# Designing a minibinder for a putative transcriptional regulator

The target is a putative transcriptional regulator from Actinomycetes, or possibly one domain of it.

Target sequence: MAIVVRIDVELARRKLSVGEFAERVGLTPANVAVLKNGRAKAVRFSTLEAMCQVLECQPGDLLEWVPDGEPDRGDREAGAELSPPHRRG

Starting design: SLPRVSKKKLSNGDVLVVILKPDGELYRNVIAKGKEPGLYAGFDSPEEAREFFKEFIPKSDKDLFEAFEEAVKEVLAQ

Predicted structure:
Amino acid sequence: MAIVVRIDVELARRKLSVGEFAERVGLTPANVAVLKNGRAKAVRFSTLEAMCQVLECQPGDLLEWVPDGEPDRGDREAGAELSPPHRRG
Amino acid sequence: SLPRVSKKKLSNGDVLVVILKPDGELYRNVIAKGKEPGLYAGFDSPEEAREFFKEFIPKSDKDLFEAFEEAVKEVLAQ
């Protein structure tokens, strides 16, 4: 079981590049890669706040608890499958 | 036993921090110039961390890649 930070859906909704997101939040591109690949082990609340400000969302939109035994919706694939902006581009 | 730490300042002013825990886990942060540490990546081993770094860090960022390899060597040698 793990808490996963998921930013791909919100990035796509806002049409933000990784580089622009990194700059606005104050993270390096290397750290954004960590977020996108499910490797974030600890995140400061101030960083979470900055992410919410930039993405115009709530912490609950970015955090998901994935219990053991759940079908893997694939954080590596769920973002692409669930949230391409298929209705609006 | 205590965690082993290496910090490397990059030419662009970013700071790489690598932490090797006694149990073999490795934590890593690349802190943007002038910013507070915002998040840490976690890996089960230094080898896993190296594989992630090679896959996701552009070769054009040689300064970061070299700093990472040096930092890992340093914590392993402590």

All structures and binding effects here are predicted by computation, not measured in a laboratory.

The 78-residue binder lays its fourth strand against target Arg39 to Arg44, pairing backbone to backbone. Its third strand meets target Thr28, Ala30 and Asn31, and its first helix covers target Val34, Asn37 and Arg39. Each trial makes one substitution in the parent sequence, the best binder so far.

## Trial 1: Phe43→Leu

Problem: Binder Phe43, on the fourth strand, rests against target Arg39. Does Phe43→Leu render the binder less effective?

Solution: Yes, it is predicted to be far less effective, and no reliable pose emerges. The flat ring probably suits arginine's guanidinium group in a way leucine cannot.

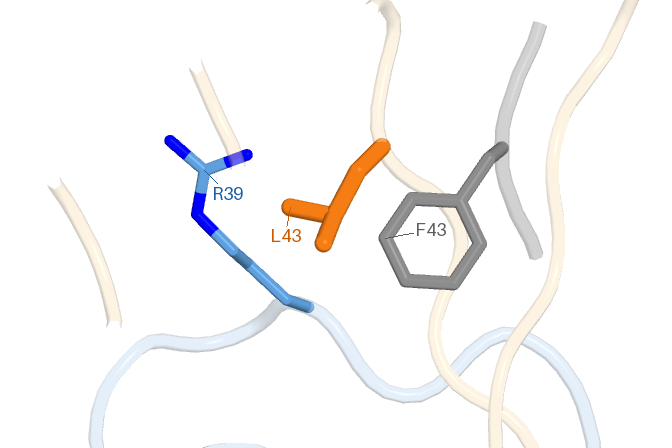
Phe43→Leu beside target Arg39, with the old side chain gray, the new one orange and the target blue. The close-ups each come from a single predicted structure, whose polar contacts are dashed; the text counts only contacts that most of the models share.

## Trial 2: Ala32→Asp

Problem: Ala32, in a binder loop, grazes target Gly26, Leu27 and Thr28. Might Ala32→Asp be expected to bind more poorly?

Solution: Yes, poorer binding is expected. Aspartate makes no lasting contact, while binder Asn29 loses its bond to target Asn31 and binder Val30 leaves target Thr28. A larger side chain may disturb this edge.

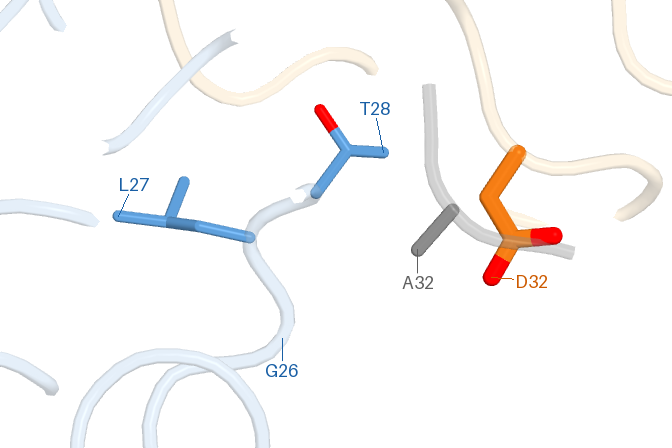
Ala32→Asp with target Gly26, Leu27 and Thr28.

## Trial 3: Asp14→Leu

Problem: Asp14, on the binder's second strand, only brushes target Thr28. Claim: Asp14→Leu binds better than the parent sequence. Agree or disagree?

Solution: Disagree; predicted binding is far worse, with no dependable pose. So slight a contact does not explain this, though the aspartate may support the binder's fold.

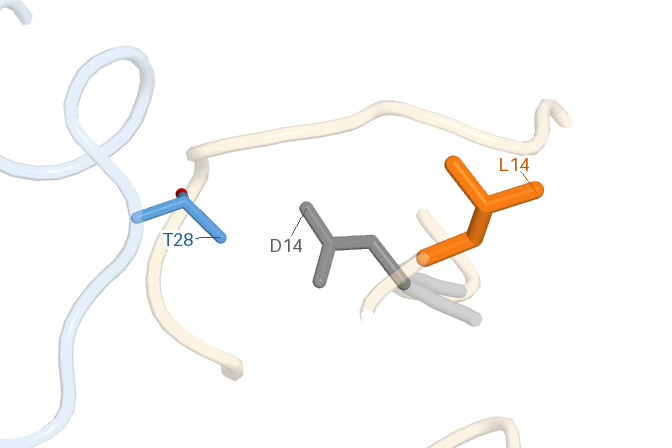
Asp14→Leu, overlaid on the parent's pose, near target Thr28.

## Trial 4: Val30→Leu

Problem: Val30, on the binder's third strand, packs against target Thr28 and Ala30 and makes backbone hydrogen bonds to Thr28 and Asn31. Does Val30→Leu weaken binding?

Solution: Yes, predicted binding is weaker, and the pose is uncertain. Compact, β-branched valine probably holds the strand in place better.

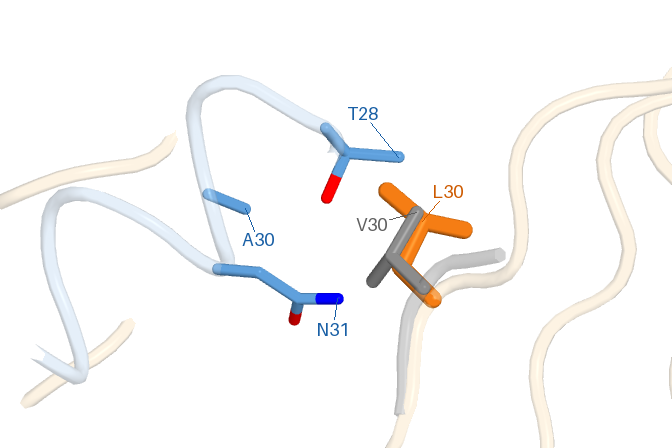
Val30→Leu with target Thr28, Ala30 and Asn31.

## Trial 5: Ala32→Gln

Problem: Binder Ala32 lightly touches target Gly26 to Thr28. Might Ala32→Gln bind more poorly?

Solution: Yes, it is expected to. Glutamine packs against target Gly26 and Leu27, but binder Val30 loses its bond to target Thr28 and its packing on Ala30. Again, extra bulk seems to unsettle the neighboring strand.

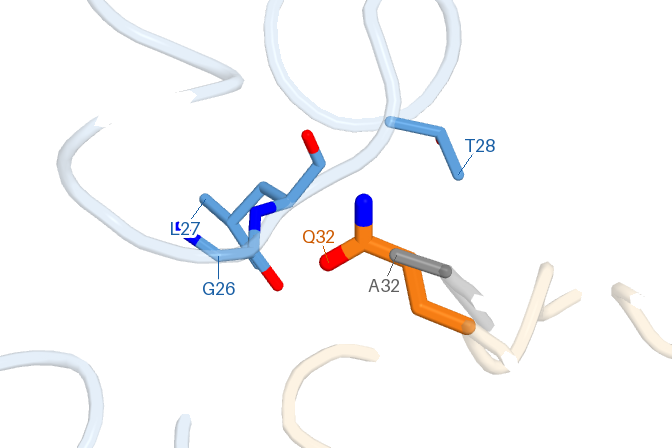
Ala32→Gln with target Gly26, Leu27 and Thr28.

## Trial 6: Tyr40→Glu

Problem: Tyr40, on the binder's fourth strand, pairs its backbone with target Lys41 and Ala42. Claim: Tyr40→Glu is the better binder. Agree or disagree?

Solution: Disagree; it is predicted to bind worse. The same backbone bonds remain, so contacts offer no explanation. Tyrosine's greater preference for strands may matter.

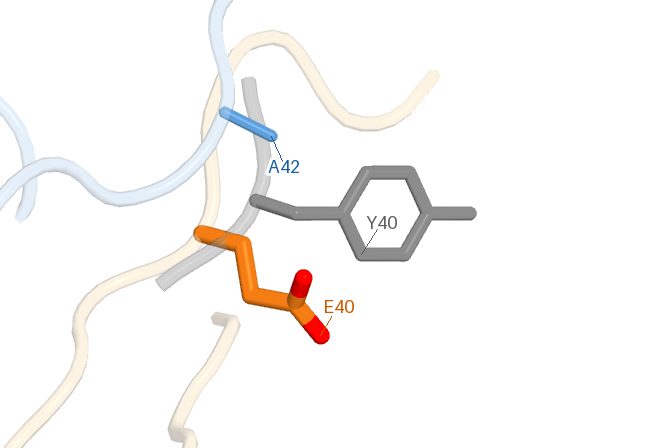
Tyr40→Glu beside target Ala42.

## Trial 7: Leu39→Ile

Problem: Leu39, on the binder's fourth strand, nestles among target Leu27, Asn31, Val34, Leu35 and Val43. Does Leu39→Ile make the binder less effective?

Solution: No; it is predicted to be about equally effective, and leucine stays. Isoleucine misses target Val34 and Val43, and binder Gly38 loses its bond to target Thr47, but the remaining hydrophobic packing apparently suffices.

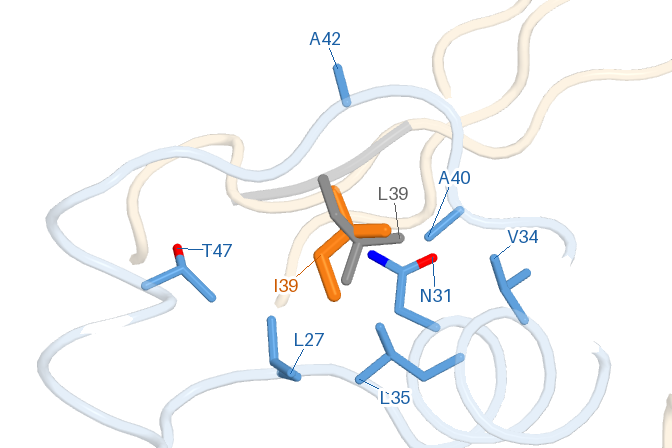
Leu39→Ile among target residues including Leu27, Asn31, Val34 and Leu35.

## Trial 8: Leu39→Lys

Problem: Binder Leu39 occupies that same largely nonpolar pocket. Might Leu39→Lys bind more poorly?

Solution: Yes, far poorer binding is expected, and no convincing pose forms. Burying a charge among leucines and valines is probably too costly.

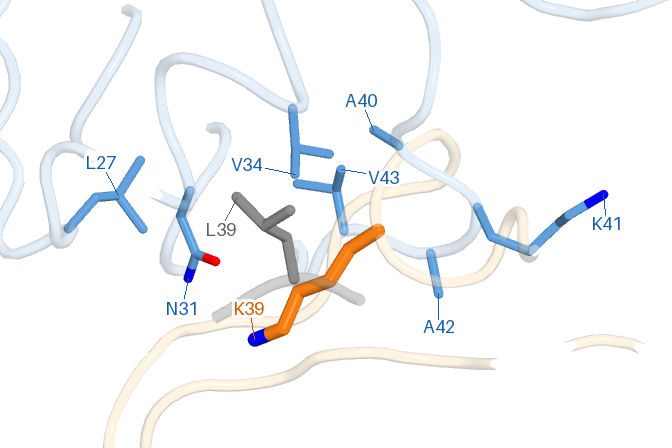
Leu39→Lys, overlaid on the parent's pose, near target Leu27, Asn31, Val34 and Val43.

## Trial 9: Gly38→Asp

Problem: Gly38, in the binder loop before the fourth strand, makes backbone hydrogen bonds to target Arg44 and Thr47. Claim: Gly38→Asp is the better binder. Agree or disagree?

Solution: Agree; it is predicted to bind better and becomes the parent sequence. The Thr47 bond lapses, but aspartate keeps the Arg44 bond, packs against target Leu27 and Thr47, and hydrogen-bonds to Asn31. It likely fills space that glycine leaves empty.

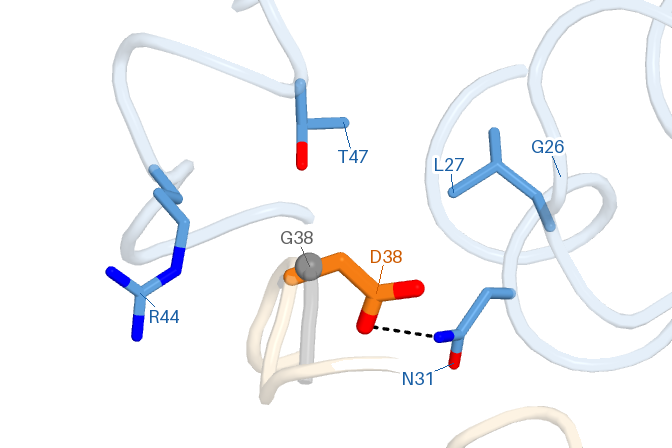
Gly38→Asp with target Leu27, Asn31, Arg44 and Thr47.

## Trial 10: Arg28→Met

Problem: Arg28, on the binder's third strand, hydrogen-bonds to the backbone of target Ala30. Does Arg28→Met render the binder less effective?

Solution: No, it is predicted to be more effective, and this variant, carrying Asp38 too, becomes the parent sequence. Methionine merely grazes target Val34, while binder Asp38 gains a backbone bond to target Thr47. Shedding a positive charge may help against a site rich in basic residues.

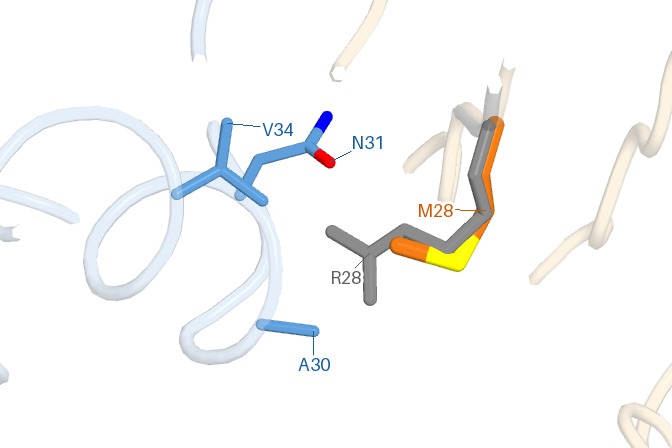
Arg28→Met with target Ala30, Asn31 and Val34.

## Trial 11: Asp38→Thr

Problem: Binder Asp38 packs against target Leu27 and Thr47 and hydrogen-bonds to Asn31, Arg44 and Thr47. Might Asp38→Thr bind more poorly?

Solution: Yes, poorer binding is expected. Threonine keeps the hydrogen bonds but not the packing on target Thr47. That loss, or the missing negative charge near target Arg44, may be responsible.

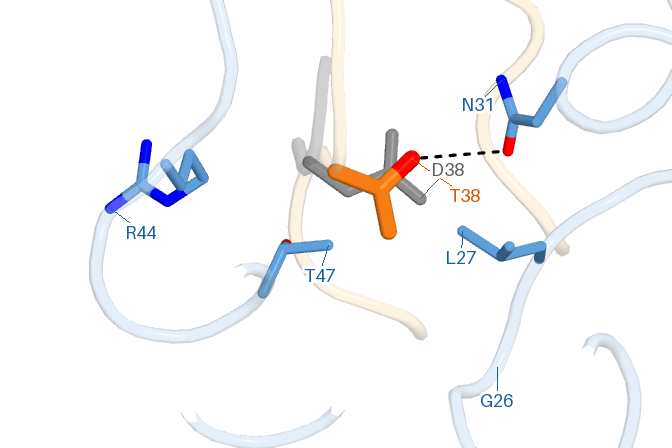
Asp38→Thr with target Leu27, Asn31, Arg44 and Thr47.

## Trial 12: Pro37→Lys

Problem: Pro37, in the same binder loop, makes a backbone bond to target Arg44. Claim: Pro37→Lys is the better binder. Agree or disagree?

Solution: Disagree; predicted binding is worse. Lysine packs against target Thr47, but the Arg44 bond disappears and binder Asp38 lets go of target Leu27 and Asn31. Proline's rigidity probably positions its neighbor.

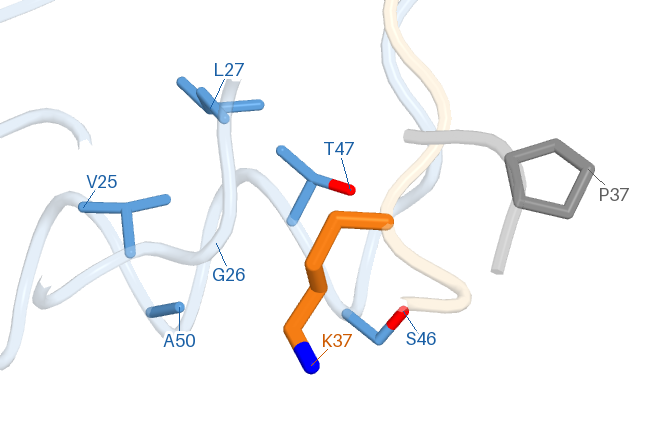
Pro37→Lys near target Leu27, Ser46 and Thr47, with the parent overlaid on the new pose.

## Trial 13: Phe56→His

Problem: Phe56, on the binder's first helix, leans on target Asn37. Does Phe56→His make the binder less effective?

Solution: No; predicted binding is about equal, and phenylalanine stays. Histidine keeps the packing and adds a hydrogen bond to Asn37, which may only replace one with water.

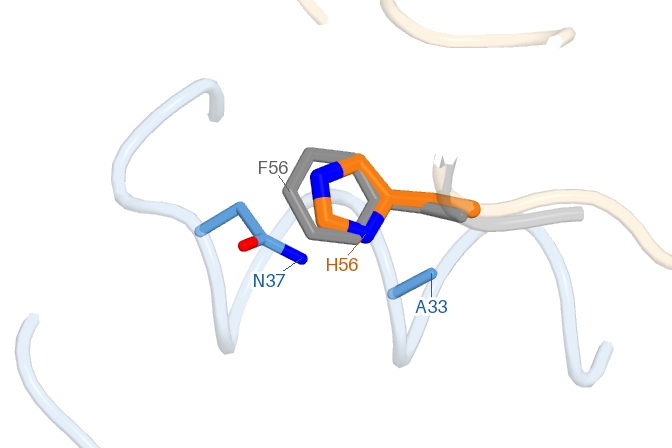
Phe56→His with target Ala33 and Asn37.

## Trial 14: Asp38→Gln

Problem: Binder Asp38 contacts target Leu27, Asn31, Arg44 and Thr47. Might Asp38→Gln bind more poorly?

Solution: Yes, much poorer binding is expected. Glutamine retains the packing and backbone bonds but loses the hydrogen bond to target Asn31. Aspartate's short reach and negative charge both seem to suit this spot.

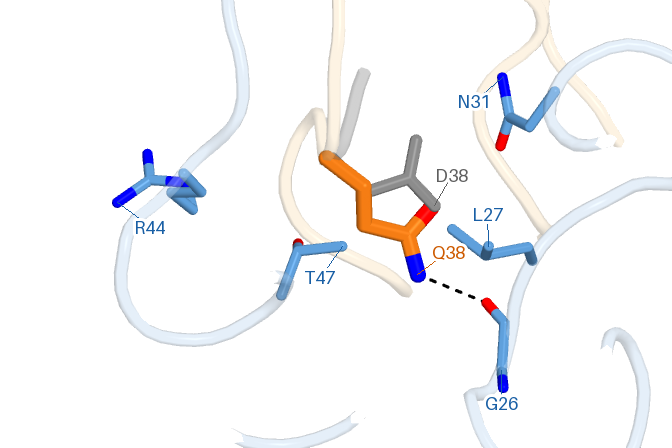
Asp38→Gln with target Leu27, Asn31, Arg44 and Thr47.

## Trial 15: Phe52→Gly

Problem: Phe52, on the binder's first helix, covers target Ala33, Val34, Asn37 and Arg39. Claim: Phe52→Gly is the better binder. Agree or disagree?

Solution: Disagree; it is predicted to bind worse. Glycine scarcely reaches target Arg39, and binder Glu48 stops packing there. Removing the ring likely leaves a gap and may loosen the helix.

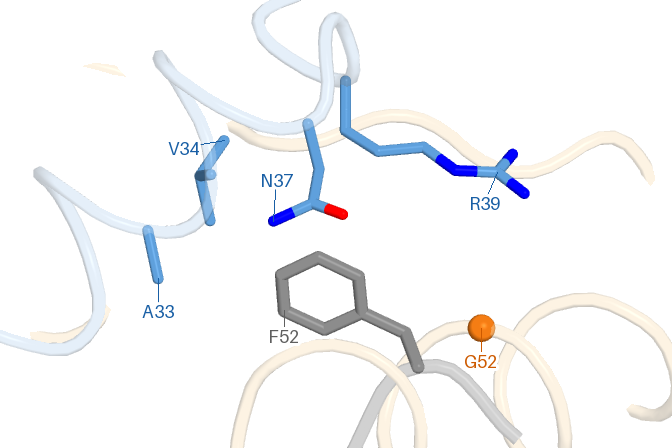
Phe52→Gly with target Ala33, Val34, Asn37 and Arg39.

## Trial 16: Phe43→Gln

Problem: Binder Phe43 lies against target Arg39. Does Phe43→Gln render the binder less effective?

Solution: Yes, far less effective, by prediction. Glutamine packs against and hydrogen-bonds to Arg39, but binder Glu48 loses its packing there and binder Asp38 its bond to target Thr47. As with leucine, the missing aromatic ring is the likely cause.

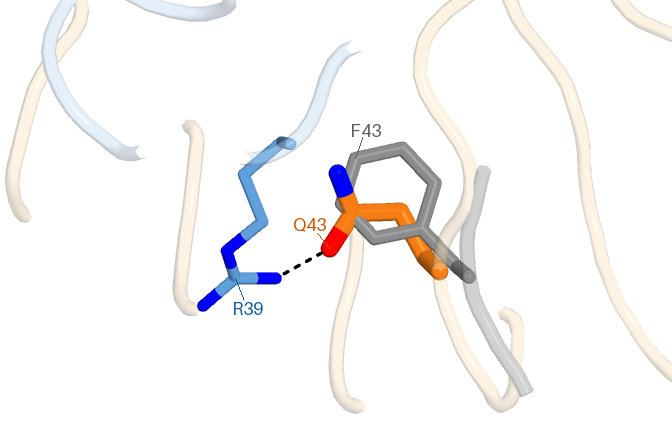
Phe43→Gln beside target Arg39.

## Trial 17: Phe56→Tyr

Problem: Binder Phe56 packs against target Asn37. Might Phe56→Tyr bind more poorly?

Solution: No; predicted binding is similar, and the parent sequence stands. Like histidine, tyrosine packs against and hydrogen-bonds to Asn37, suggesting that several rings serve equally well.

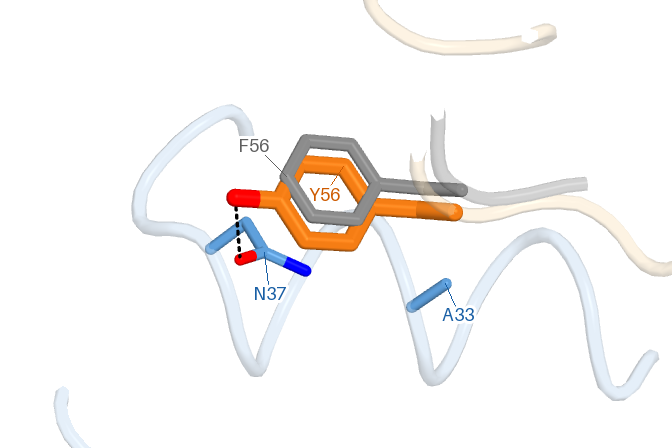
Phe56→Tyr with target Ala33 and Asn37.

## Trial 18: Ala32→Pro

Problem: Binder Ala32 now skims target Gly26 and Thr28. Claim: Ala32→Pro is the better binder. Agree or disagree?

Solution: Disagree; predicted binding is far worse. Proline packs against target Thr28, which does not account for the drop. Its ring may strain a loop that has accepted nothing larger than alanine.

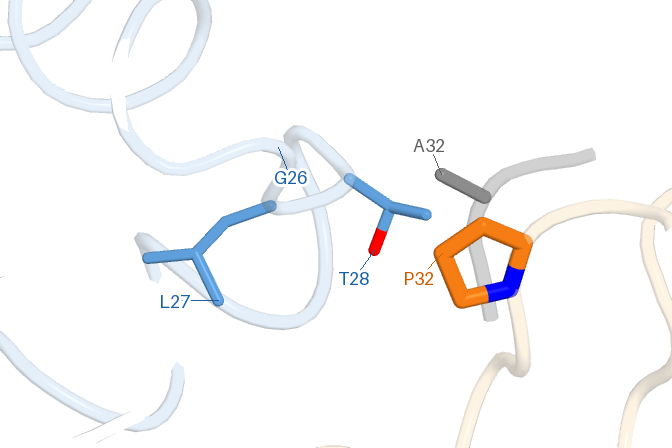
Ala32→Pro with target Gly26, Leu27 and Thr28.

## The final design

The best design overall is Arg28→Met/Gly38→Asp. It is predicted to bind far better than the starting design, and its interface is modelled with confidence.

Final sequence: SLPRVSKKKLSNGDVLVVILKPDGELYMNVIAKGKEPDLYAGFDSPEEAREFFKEFIPKSDKDLFEAFEEAVKEVLAQ

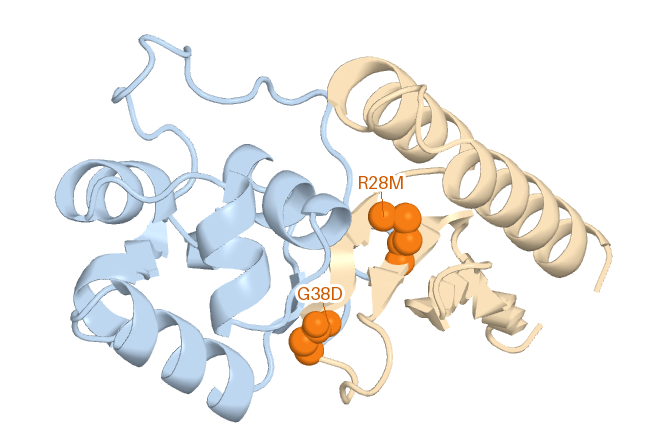
The final complex, with the target pale blue, the binder pale orange and the substituted side chains as orange spheres.

## What this target wants

The predictions favor a binder strand paired with target Arg39 to Arg44, with a hydrophobic leucine or isoleucine at binder position 39 and tyrosine rather than glutamate at 40. Just before it, binder Pro37 and Asp38 engage target Arg44, with the aspartate also reaching Leu27, Asn31 and Thr47. Target Arg39 is best met by aromatic Phe43 and Phe52, alongside a salt bridge from Glu48. Binder position 56 accepts phenylalanine, histidine or tyrosine. Elsewhere on the binder, the predictions favor compact Val30 and Ala32, methionine over arginine at 28, and keeping Asp14.

They argue against burying a charge at binder position 39, enlarging 30 or 32, and removing the rings at 37, 43 or 52. An added hydrogen bond alone is no assurance of better predicted binding.